A minibinder against ArdA, replacement by replacement

The target was the antirestriction protein ArdA from Enterococcus cecorum, or possibly one domain of it. The binding site was a set of strands and adjoining loops bearing acidic and aromatic side chains and a run of glycines.

Target sequence: MQVAVYVEVKGHGGGWVNIPATEQTIIDKLALPAETEIDYCDYEILDYEAPFPVSTNMSLNELNNVVEKLSEEPIIFEHSGLIMDKFSWDIEDLLNLMENIKVFNAKDEETLGMALCDEGYYDVPEELNWFIDYEKMGKEWVLENDVLFANDKAFVCIER

Starting binder, a helical design of 63 residues: SVERLDEIRMSKFRTYMAAKDRVRAEQGLLASQSDPEVLALRRDFFEANDIYVAALAEYKARQ

A model of the two together, with the target as the first chain:
Amino acid sequence: MQVAVYVEVKGHGGGWVNIPATEQTIIDKLALPAETEIDYCDYEILDYEAPFPVSTNMSLNELNNVVEKLSEEPIIFEHSGLIMDKFSWDIEDLLNLMENIKVFNAKDEETLGMALCDEGYYDVPEELNWFIDYEKMGKEWVLENDVLFANDKAFVCIER
Amino acid sequence: SVERLDEIRMSKFRTYMAAKDRVRAEQGLLASQSDPEVLALRRDFFEANDIYVAALAEYKARQ
């Protein structure tokens, strides 16, 4: 997953920087003086290309850390902005709660119900399988939990 | 002149950001990054920004 930001340094203009980035990479990309310390520069993030929203006052070090943590969960990373939008989470919420997200291969409520049975959330005897209303099972989970359907997946925040 | 170019680009930036935020709220983050009107406003900002950056570089060269 690729993250890029447009960084402006006051008095020097700006440029696009791929994240994560080392300090030297940023210096080289923006043609800054060789001994520049980015943390002491007057810089601002003016735009981004990322699966999640990037705040204009987020530091480049914070952004590096966010991307490194999200890289541990590629499927969540790819859907991070969608998850944040659906669950009304900021980036800190996402990083703290992403371990509580269960991902199902389910595009709708019916297939979610099927996946719930496959994962063992319901213990239905085999002779009763053809009575199962999978759509109703999925609908109940959507009512009781935060659920995002995206790209043939269901993202469900399950608190223990 | 540099100050006026700065004002022009920042006005376009605020317009761009407002549209991007609105589309995100209505249609989600991915839509806000691909919406044709948002992309047109982004282009307007970066065109004005390029003019500003060039003017700033010329000003500094004359100092």
């Amino acid at each position: 997953m690729q993250v890029a930001v447009y960084v402006e340094v006051k008095g020097h203009g700006g440029g696009w920087v791929n994240i994560p980035a080392t300090e030297q990479t940023i210096i080289d990309k923006l043609a800054l003086p060789a001994e520049t310390e980015i943390d002491y520069c007057d810089y601002e993030i003016l735009d981004y290309e990322a699966p999640f929203p990037v705040s204009t006052n987020m530091s480049l070090n914070e952004l590096n850390n966010v991307v490194e943590k999200l890289s541990e969960e590629p499927i969540i990373f790819e859907h991070s902005g969608l998850i944040m939008d659906k669950f009304s989470w900021d980036i800190e919420d996402l990083l703290n709660l992403m371990e509580n997200i269960k991902v199902f291969n389910a595009k709708d409520e019916e297939t979610l119900g099927m996946a719930l049975c496959d994962e063992g959330y319901y213990d239905v005897p085999e002779e009763l399988n053809w009575f199962i209303d999978y759509e109703k099972m999925g609908k109940e989970w959507v009512l009781e939990n935060d659920v995002l359907f995206a790209n043939d997946k269901a993202f469900v925040c399950i608190e223990r | 002149s540099v100050e006026r170019l700065d004002e022009i680009r920042m006005s376009k930036f605020r317009t761009y950001m407002a549209a991007k935020d609105r589309v995100r709220a209505e249609q989600g983050l991915l839509a806000s990054q691909s919406d044709p009107e948002v992309l047109a406003l982004r282009r307007d900002f970066f065109e004005a920004n390029d003019i500003y950056v060039a003017a700033l570089a010329e000003y500094k060269a004359r100092q």

At the start, binder helix 1 placed R9 against target E8, F13 against target L46, and Y16 and K20 against target D47. Helix 2 met the target's A50–P53 loop and reached its L82 and D85. Helix 3 ran from target E49 past W16 and Y6 to G11.

All structures and effects of sequence changes were inferred from computer predictions, not measured. Each variant was made from, and compared with, the best design so far, called the parent.

1. R9F/N49D made predicted binding much weaker. In the parent, R9 on helix 1 formed a salt bridge with target E8, and N49 on helix 3 hydrogen-bonded to target Y6. The variant could not be placed reliably. Removing a positive charge and adding a negative one probably suited this acidic surface poorly, though the two effects could not be separated.

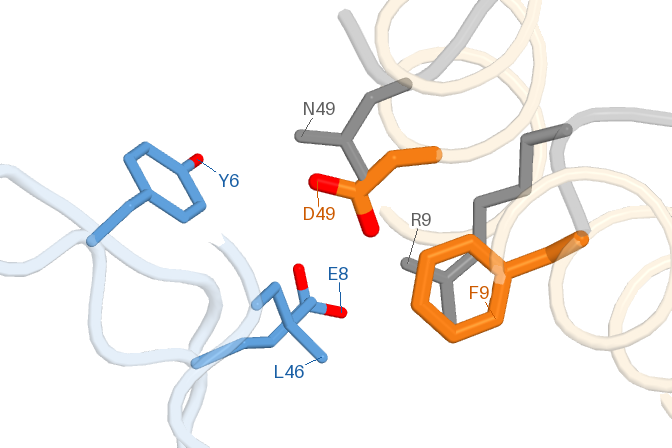
R9F and N49D near target Y6, E8 and L46, with old side chains gray, new ones orange and target residues blue. The close-ups each come from a single predicted structure, whose polar contacts are dashed; the text counts only contacts that most of the models share.

2. With F13G/M17N, both on helix 1, predicted binding was much weaker. Binder F13 had rested against target L46, whereas glycine made no lasting contact. Binder position 17 stayed marginal, and binder F45 came to lie against target L46. Lost aromatic packing and glycine's tendency to loosen helices were both plausible causes.

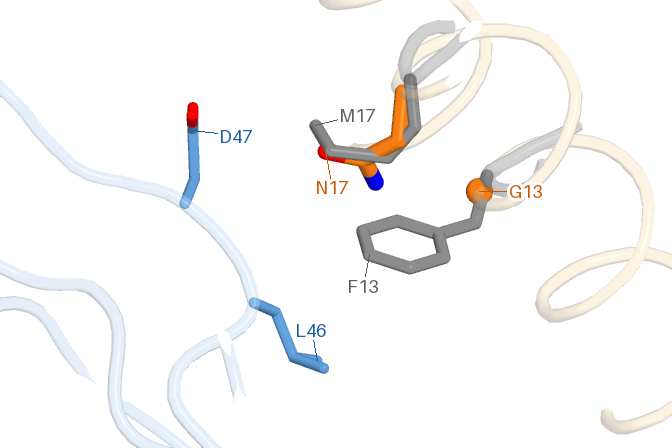
F13G and M17N beside target L46 and D47.

3. M17K gave weaker predicted binding. The methionine had only grazed target L46 and D47, and the lysine found no steady partner despite the nearby aspartate. Simply placing a positive charge near an acid was apparently not enough.

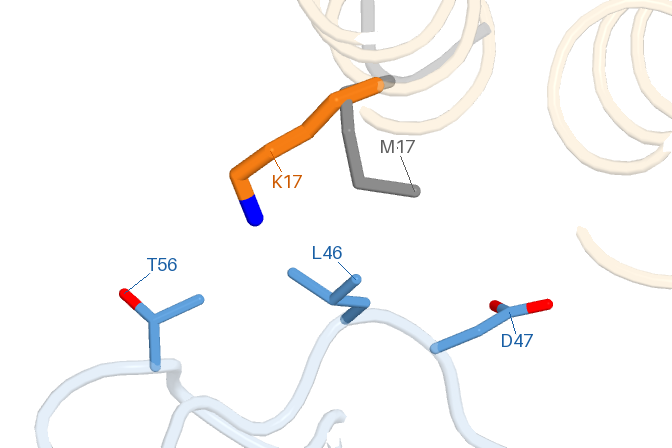
M17K with target L46, D47 and T56.

4. V53N, on helix 3, weakened predicted binding. The valine had lightly touched target G13, and the asparagine brushed target Y6, G13 and G14 without forming a hydrogen bond. An amide at an interface can shed water without gaining a partner, which may have been the cost here.

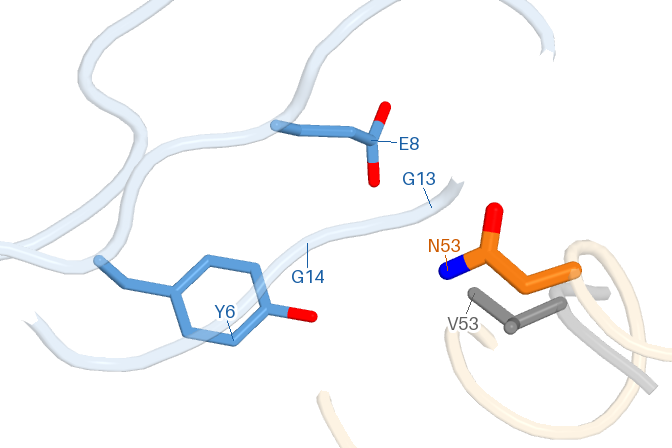
V53N near target Y6, E8, G13 and G14.

5. For D50A/Y59L, predicted binding was much weaker. Neither helix 3 position held a steady target contact before or after. Elsewhere, binder L29, L30 and N49 lost their contacts with target D85, L82 and Y6, respectively, while binder K20 gained a hydrogen bond to the target's Y48 backbone and binder R42 settled against target W16. An indirect effect on the helices was possible, but local contacts offered no explanation.

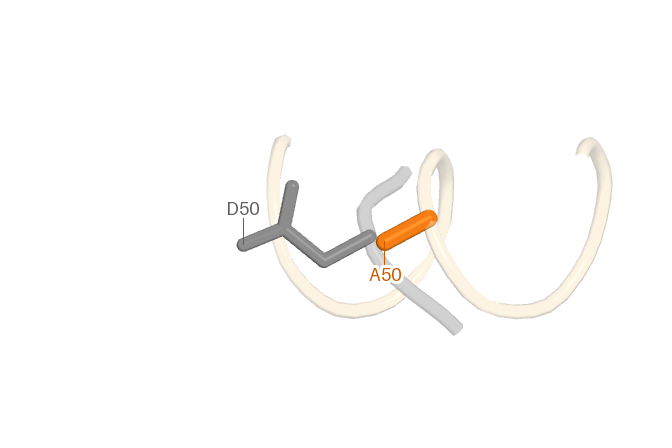
D50A, with no target residue close enough to be drawn.

6. K60R, near the end of helix 3, led to much weaker predicted binding. Arginine kept lysine's hydrogen bond to the backbone of target G11 and added packing there. However, binder L29 lost its backbone hydrogen bond to target D85, and binder L30 left target L82. The bulkier group may have shifted the binder, though the size of the loss was hard to explain.

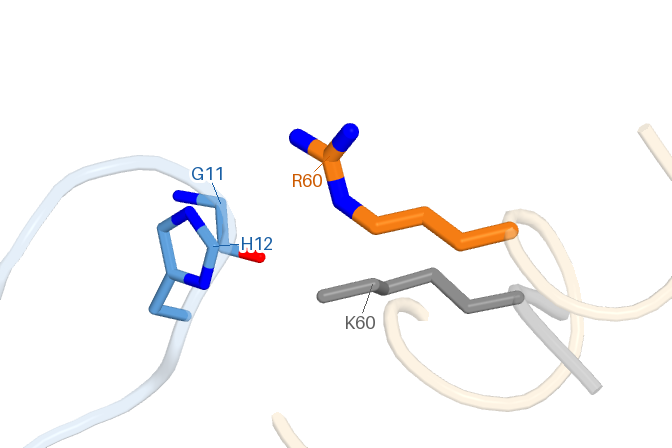
K60R beside target G11 and H12.

7. F46V, on helix 3, made predicted binding stronger, and this variant became the parent. The phenylalanine had packed against target Y6, W16 and D47, while valine only skimmed W16. Binder M17 now lay against target D47, binder K20 hydrogen-bonded to the target's Y48 backbone, and binder R24 exchanged its contacts with target P53 and D85 for a hydrogen bond to Y48. Binder L29 also lost its bond to target D85. Removing the large ring may have let helix 1 sit better along the target strand.

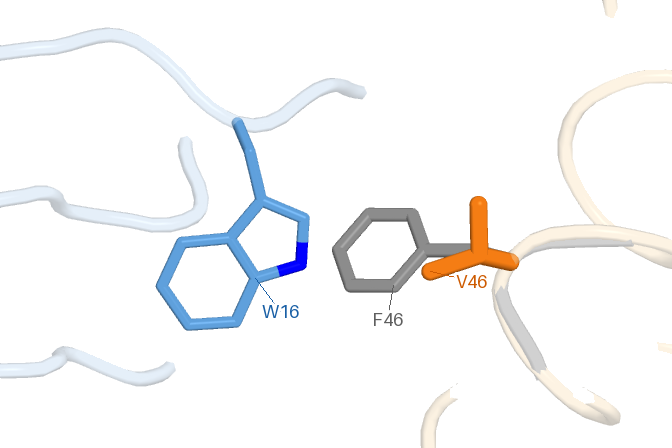
F46V near target W16, with the earlier binder laid onto the variant's pose.

8. Predicted binding was much weaker with K20N/V53A. Binder K20 had supplied a salt bridge to target D47 and a hydrogen bond to the target's Y48 backbone, whereas binder V53 made only glancing contacts. No dependable bound arrangement emerged. The short, neutral asparagine seemed the likelier cause, but it was not tested alone.

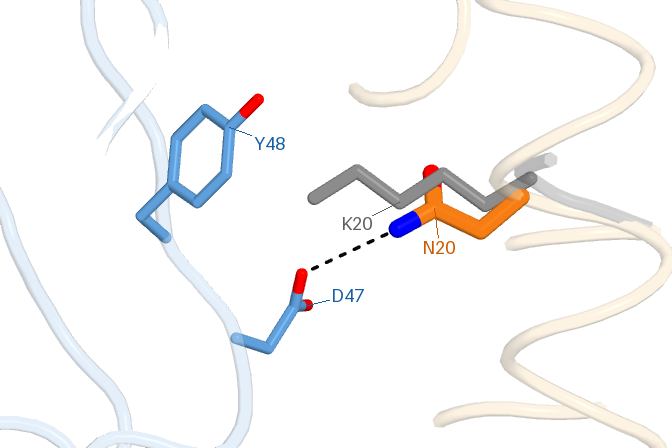
K20N with target D47 and Y48.

9. M17L/L29M resulted in weaker predicted binding. Binder residue 17 still lay against target D47, and binder residue 29, on helix 2, still met target Y48, F52 and P53. Binder R24 lost its hydrogen bond to target Y48, while binder F13 and R42 gained packing on target Y6 and E49, respectively. These mixed changes did not clearly explain the result.

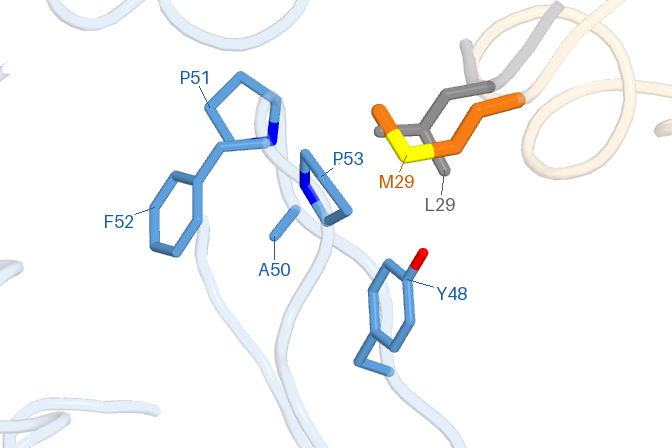
L29M beside target Y48 and the A50–P53 loop.

10. A57R, on helix 3, left predicted binding much weaker. The alanine had no regular target partner, and the arginine just reached target L30 and A31. Binder M17 also lost its packing against target D47. The long side chain may have nudged the binder out of position, although such light contact was thin evidence.

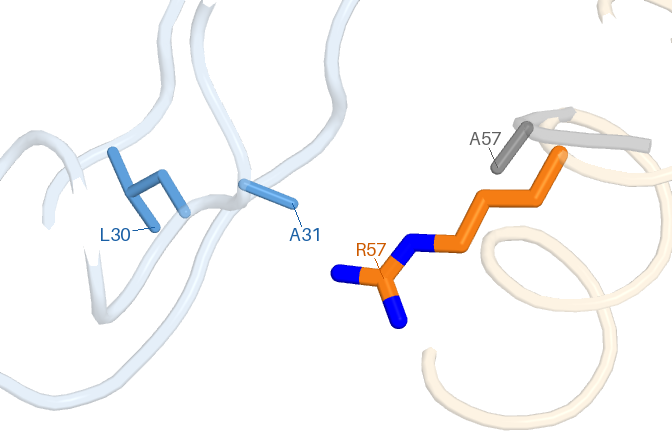
A57R near target L30 and A31.

11. Q33K, on helix 2, produced much weaker predicted binding. Lysine still lay against target E49 but lacked glutamine's hydrogen bond to the target's A50 backbone. Nearby contacts rearranged: binder K20 and R24 gained salt bridges to target E49 and D47, respectively, and binder L29 came off target Y48. The added charge pairs apparently could not replace the fit that the amide allowed.

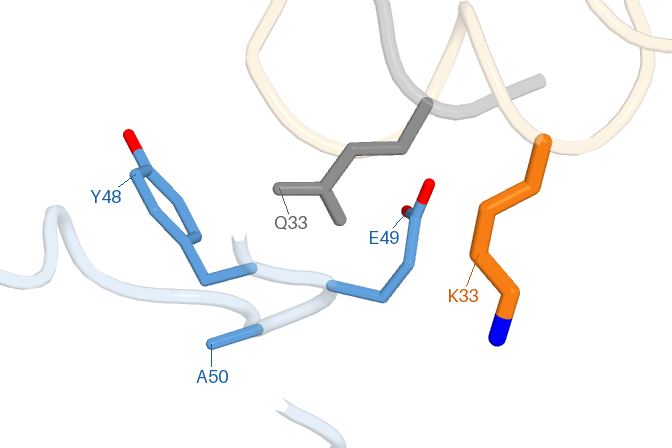
Q33K with target Y48, E49 and A50.

12. With R9F/K20E, predicted binding became much weaker. In the parent, R9 engaged target Y6 and E8, and K20 engaged target D47 and Y48. The variant had no trustworthy placement. Both replacements removed a salt-bridging side chain, and the glutamate would probably have repelled target D47.

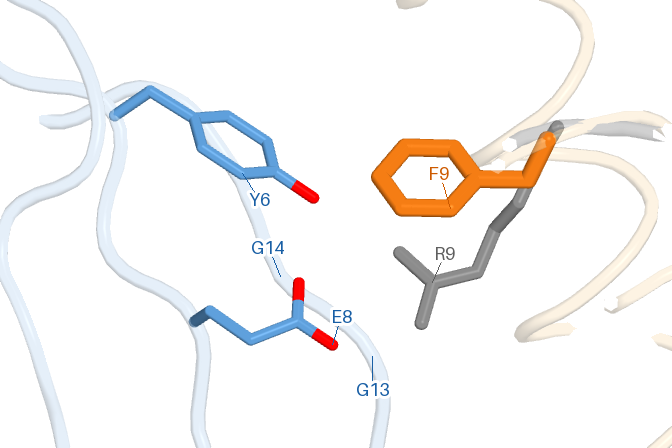
R9F near target Y6, E8, G13 and G14, with the variant laid onto the earlier design's pose.

13. F13Y/K60S weakened predicted binding. Tyrosine kept the packing against target L46 and added a hydrogen bond to its backbone, but serine lost lysine's hydrogen bonds to target H12 and the G11 backbone. Binder M17 also left target D47, while binder N49 gained packing on target G14. The losses may have outweighed the gains, leaving the value of tyrosine alone unknown.

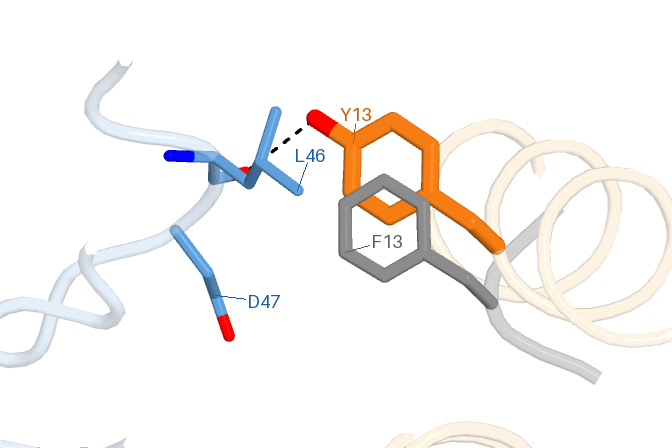
F13Y beside target L46 and D47.

14. V46D/V53N gave stronger predicted binding, and both replacements were carried forward in the new parent. Each valine had made only light contact. Now binder D46 hydrogen-bonded to target W16, whose ring NH is a natural donor for a carboxylate, and binder N53 hydrogen-bonded to the backbone of target G14. Binder F13 gained packing on target D47, while binder Y52 eased off target G13. V53N alone had been unfavorable in variant 4, with F46 present and no bond to G14. Its value therefore seemed to depend on binder position 46, although the gain could not be assigned to either replacement.

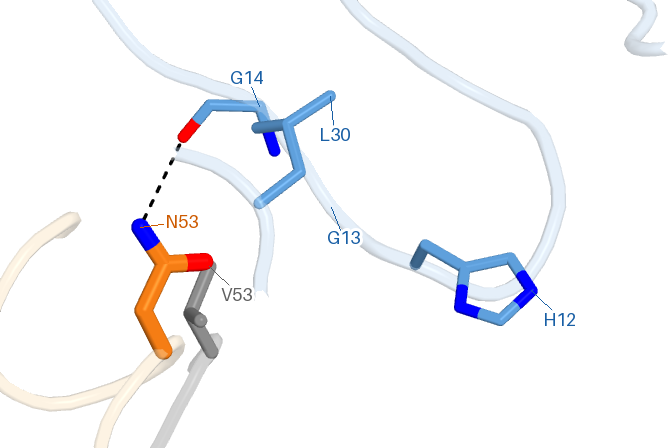
V53N with target H12, G13, G14 and L30.

15. K20E/F45L made predicted binding much weaker. Binder K20 had held target D47 and the Y48 backbone, and binder F45, on helix 3, had rested on target Y6. The variant's position on the target was uncertain. As in variant 12, charge reversal beside target D47 was a likely contributor, and losing the ring may have added to it.

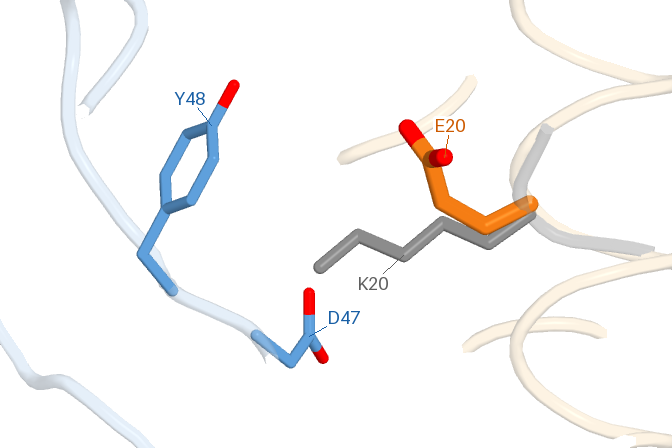
K20E near target D47 and Y48, with the variant laid onto the earlier design's pose.

16. M17I/Y52H left predicted binding about the same, so the parent was kept. Isoleucine lay against target D47 as methionine had, and histidine grazed target G13 as tyrosine had. Both binder positions appeared to allow some variation.

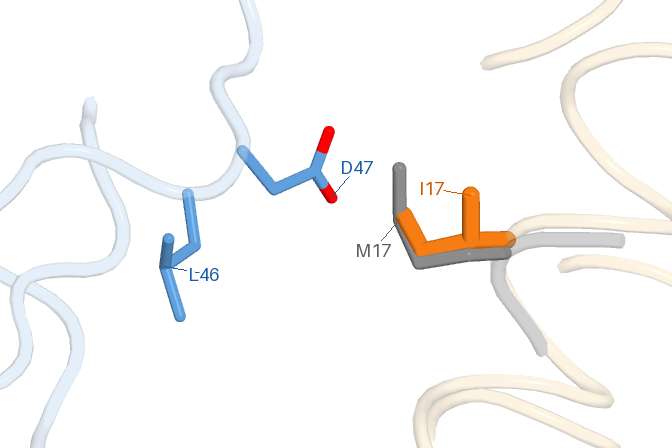
M17I beside target L46 and D47.

17. After L30I, on helix 2, predicted binding was essentially unchanged, and the replacement was not retained. Both side chains packed against target P51, suggesting that this nonpolar contact tolerated either branching pattern.

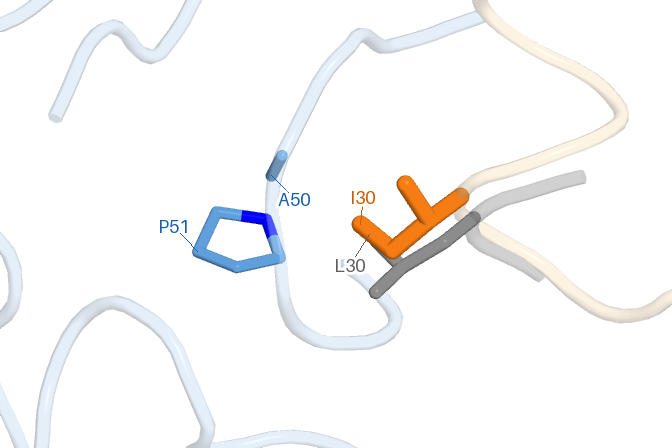
L30I with target A50 and P51.

18. For Y16I/K20R, predicted binding was much weaker. Binder Y16 had both packed against and hydrogen-bonded to target D47, alongside the salt bridge from binder K20. The variant yielded no reliable complex. Isoleucine lacks the hydroxyl, and arginine presents its charge in a different shape, so either could have disturbed this cluster.

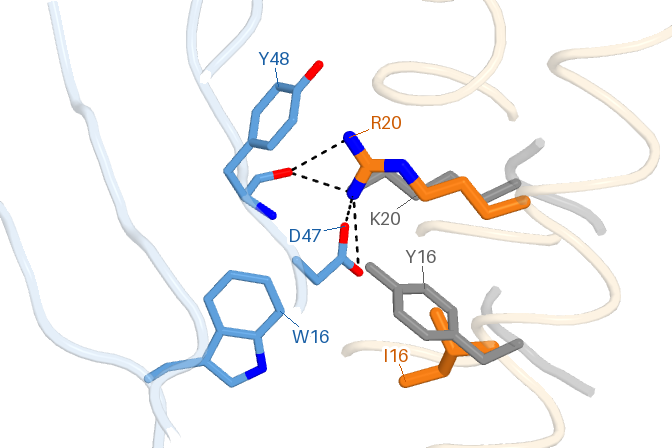
Y16I and K20R near target W16, D47 and Y48.

The best design was variant 14, which differed from the start by F46D/V53N. Its predicted binding was much stronger than the starting design's, and its interface was modelled with confidence.

Final sequence: SVERLDEIRMSKFRTYMAAKDRVRAEQGLLASQSDPEVLALRRDFDEANDIYNAALAEYKARQ

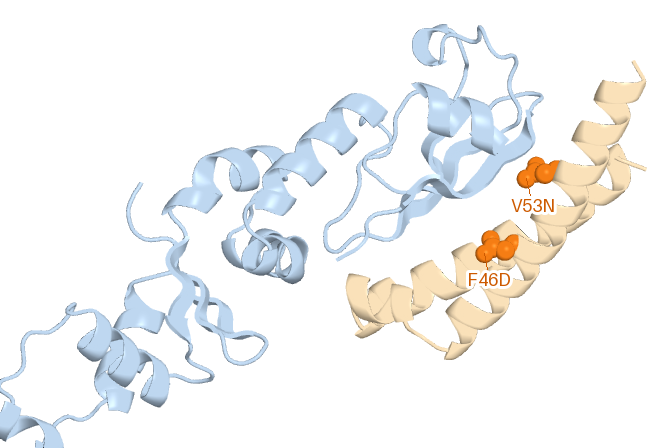
The whole final complex, with the target pale blue, the binder pale orange and the changed side chains, D46 and N53, as orange spheres.

Overall, the predictions favored a binder that surrounded target D47 with an aromatic ring at binder position 13, tyrosine at 16, a nonpolar side chain such as methionine at 17, and lysine at 20. Binder R9 and R42 supplied positive partners for target E8 and E49. Along the target's Y48–P53 stretch, the favored design used hydrogen bonds from R24 and Q33, with leucine at 29 and leucine or isoleucine at 30. On helix 3, the predictions preferred a small side chain at 46, best as aspartate facing target W16 combined with asparagine at 53 facing the target's G14 backbone. Binder F45 and N49 held target Y6, and binder L56 and K60 covered the target's G11–H12 end.

The predictions disfavored phenylalanine at binder position 46, lysine at 17 or 33, and arginine at 57 or 60. Every variant that replaced binder R9 or K20 also fared badly, though each carried a second replacement. Despite the target's acidity, well-placed hydrogen bonds and side chains of suitable size appeared to serve predicted binding better than added positive charge.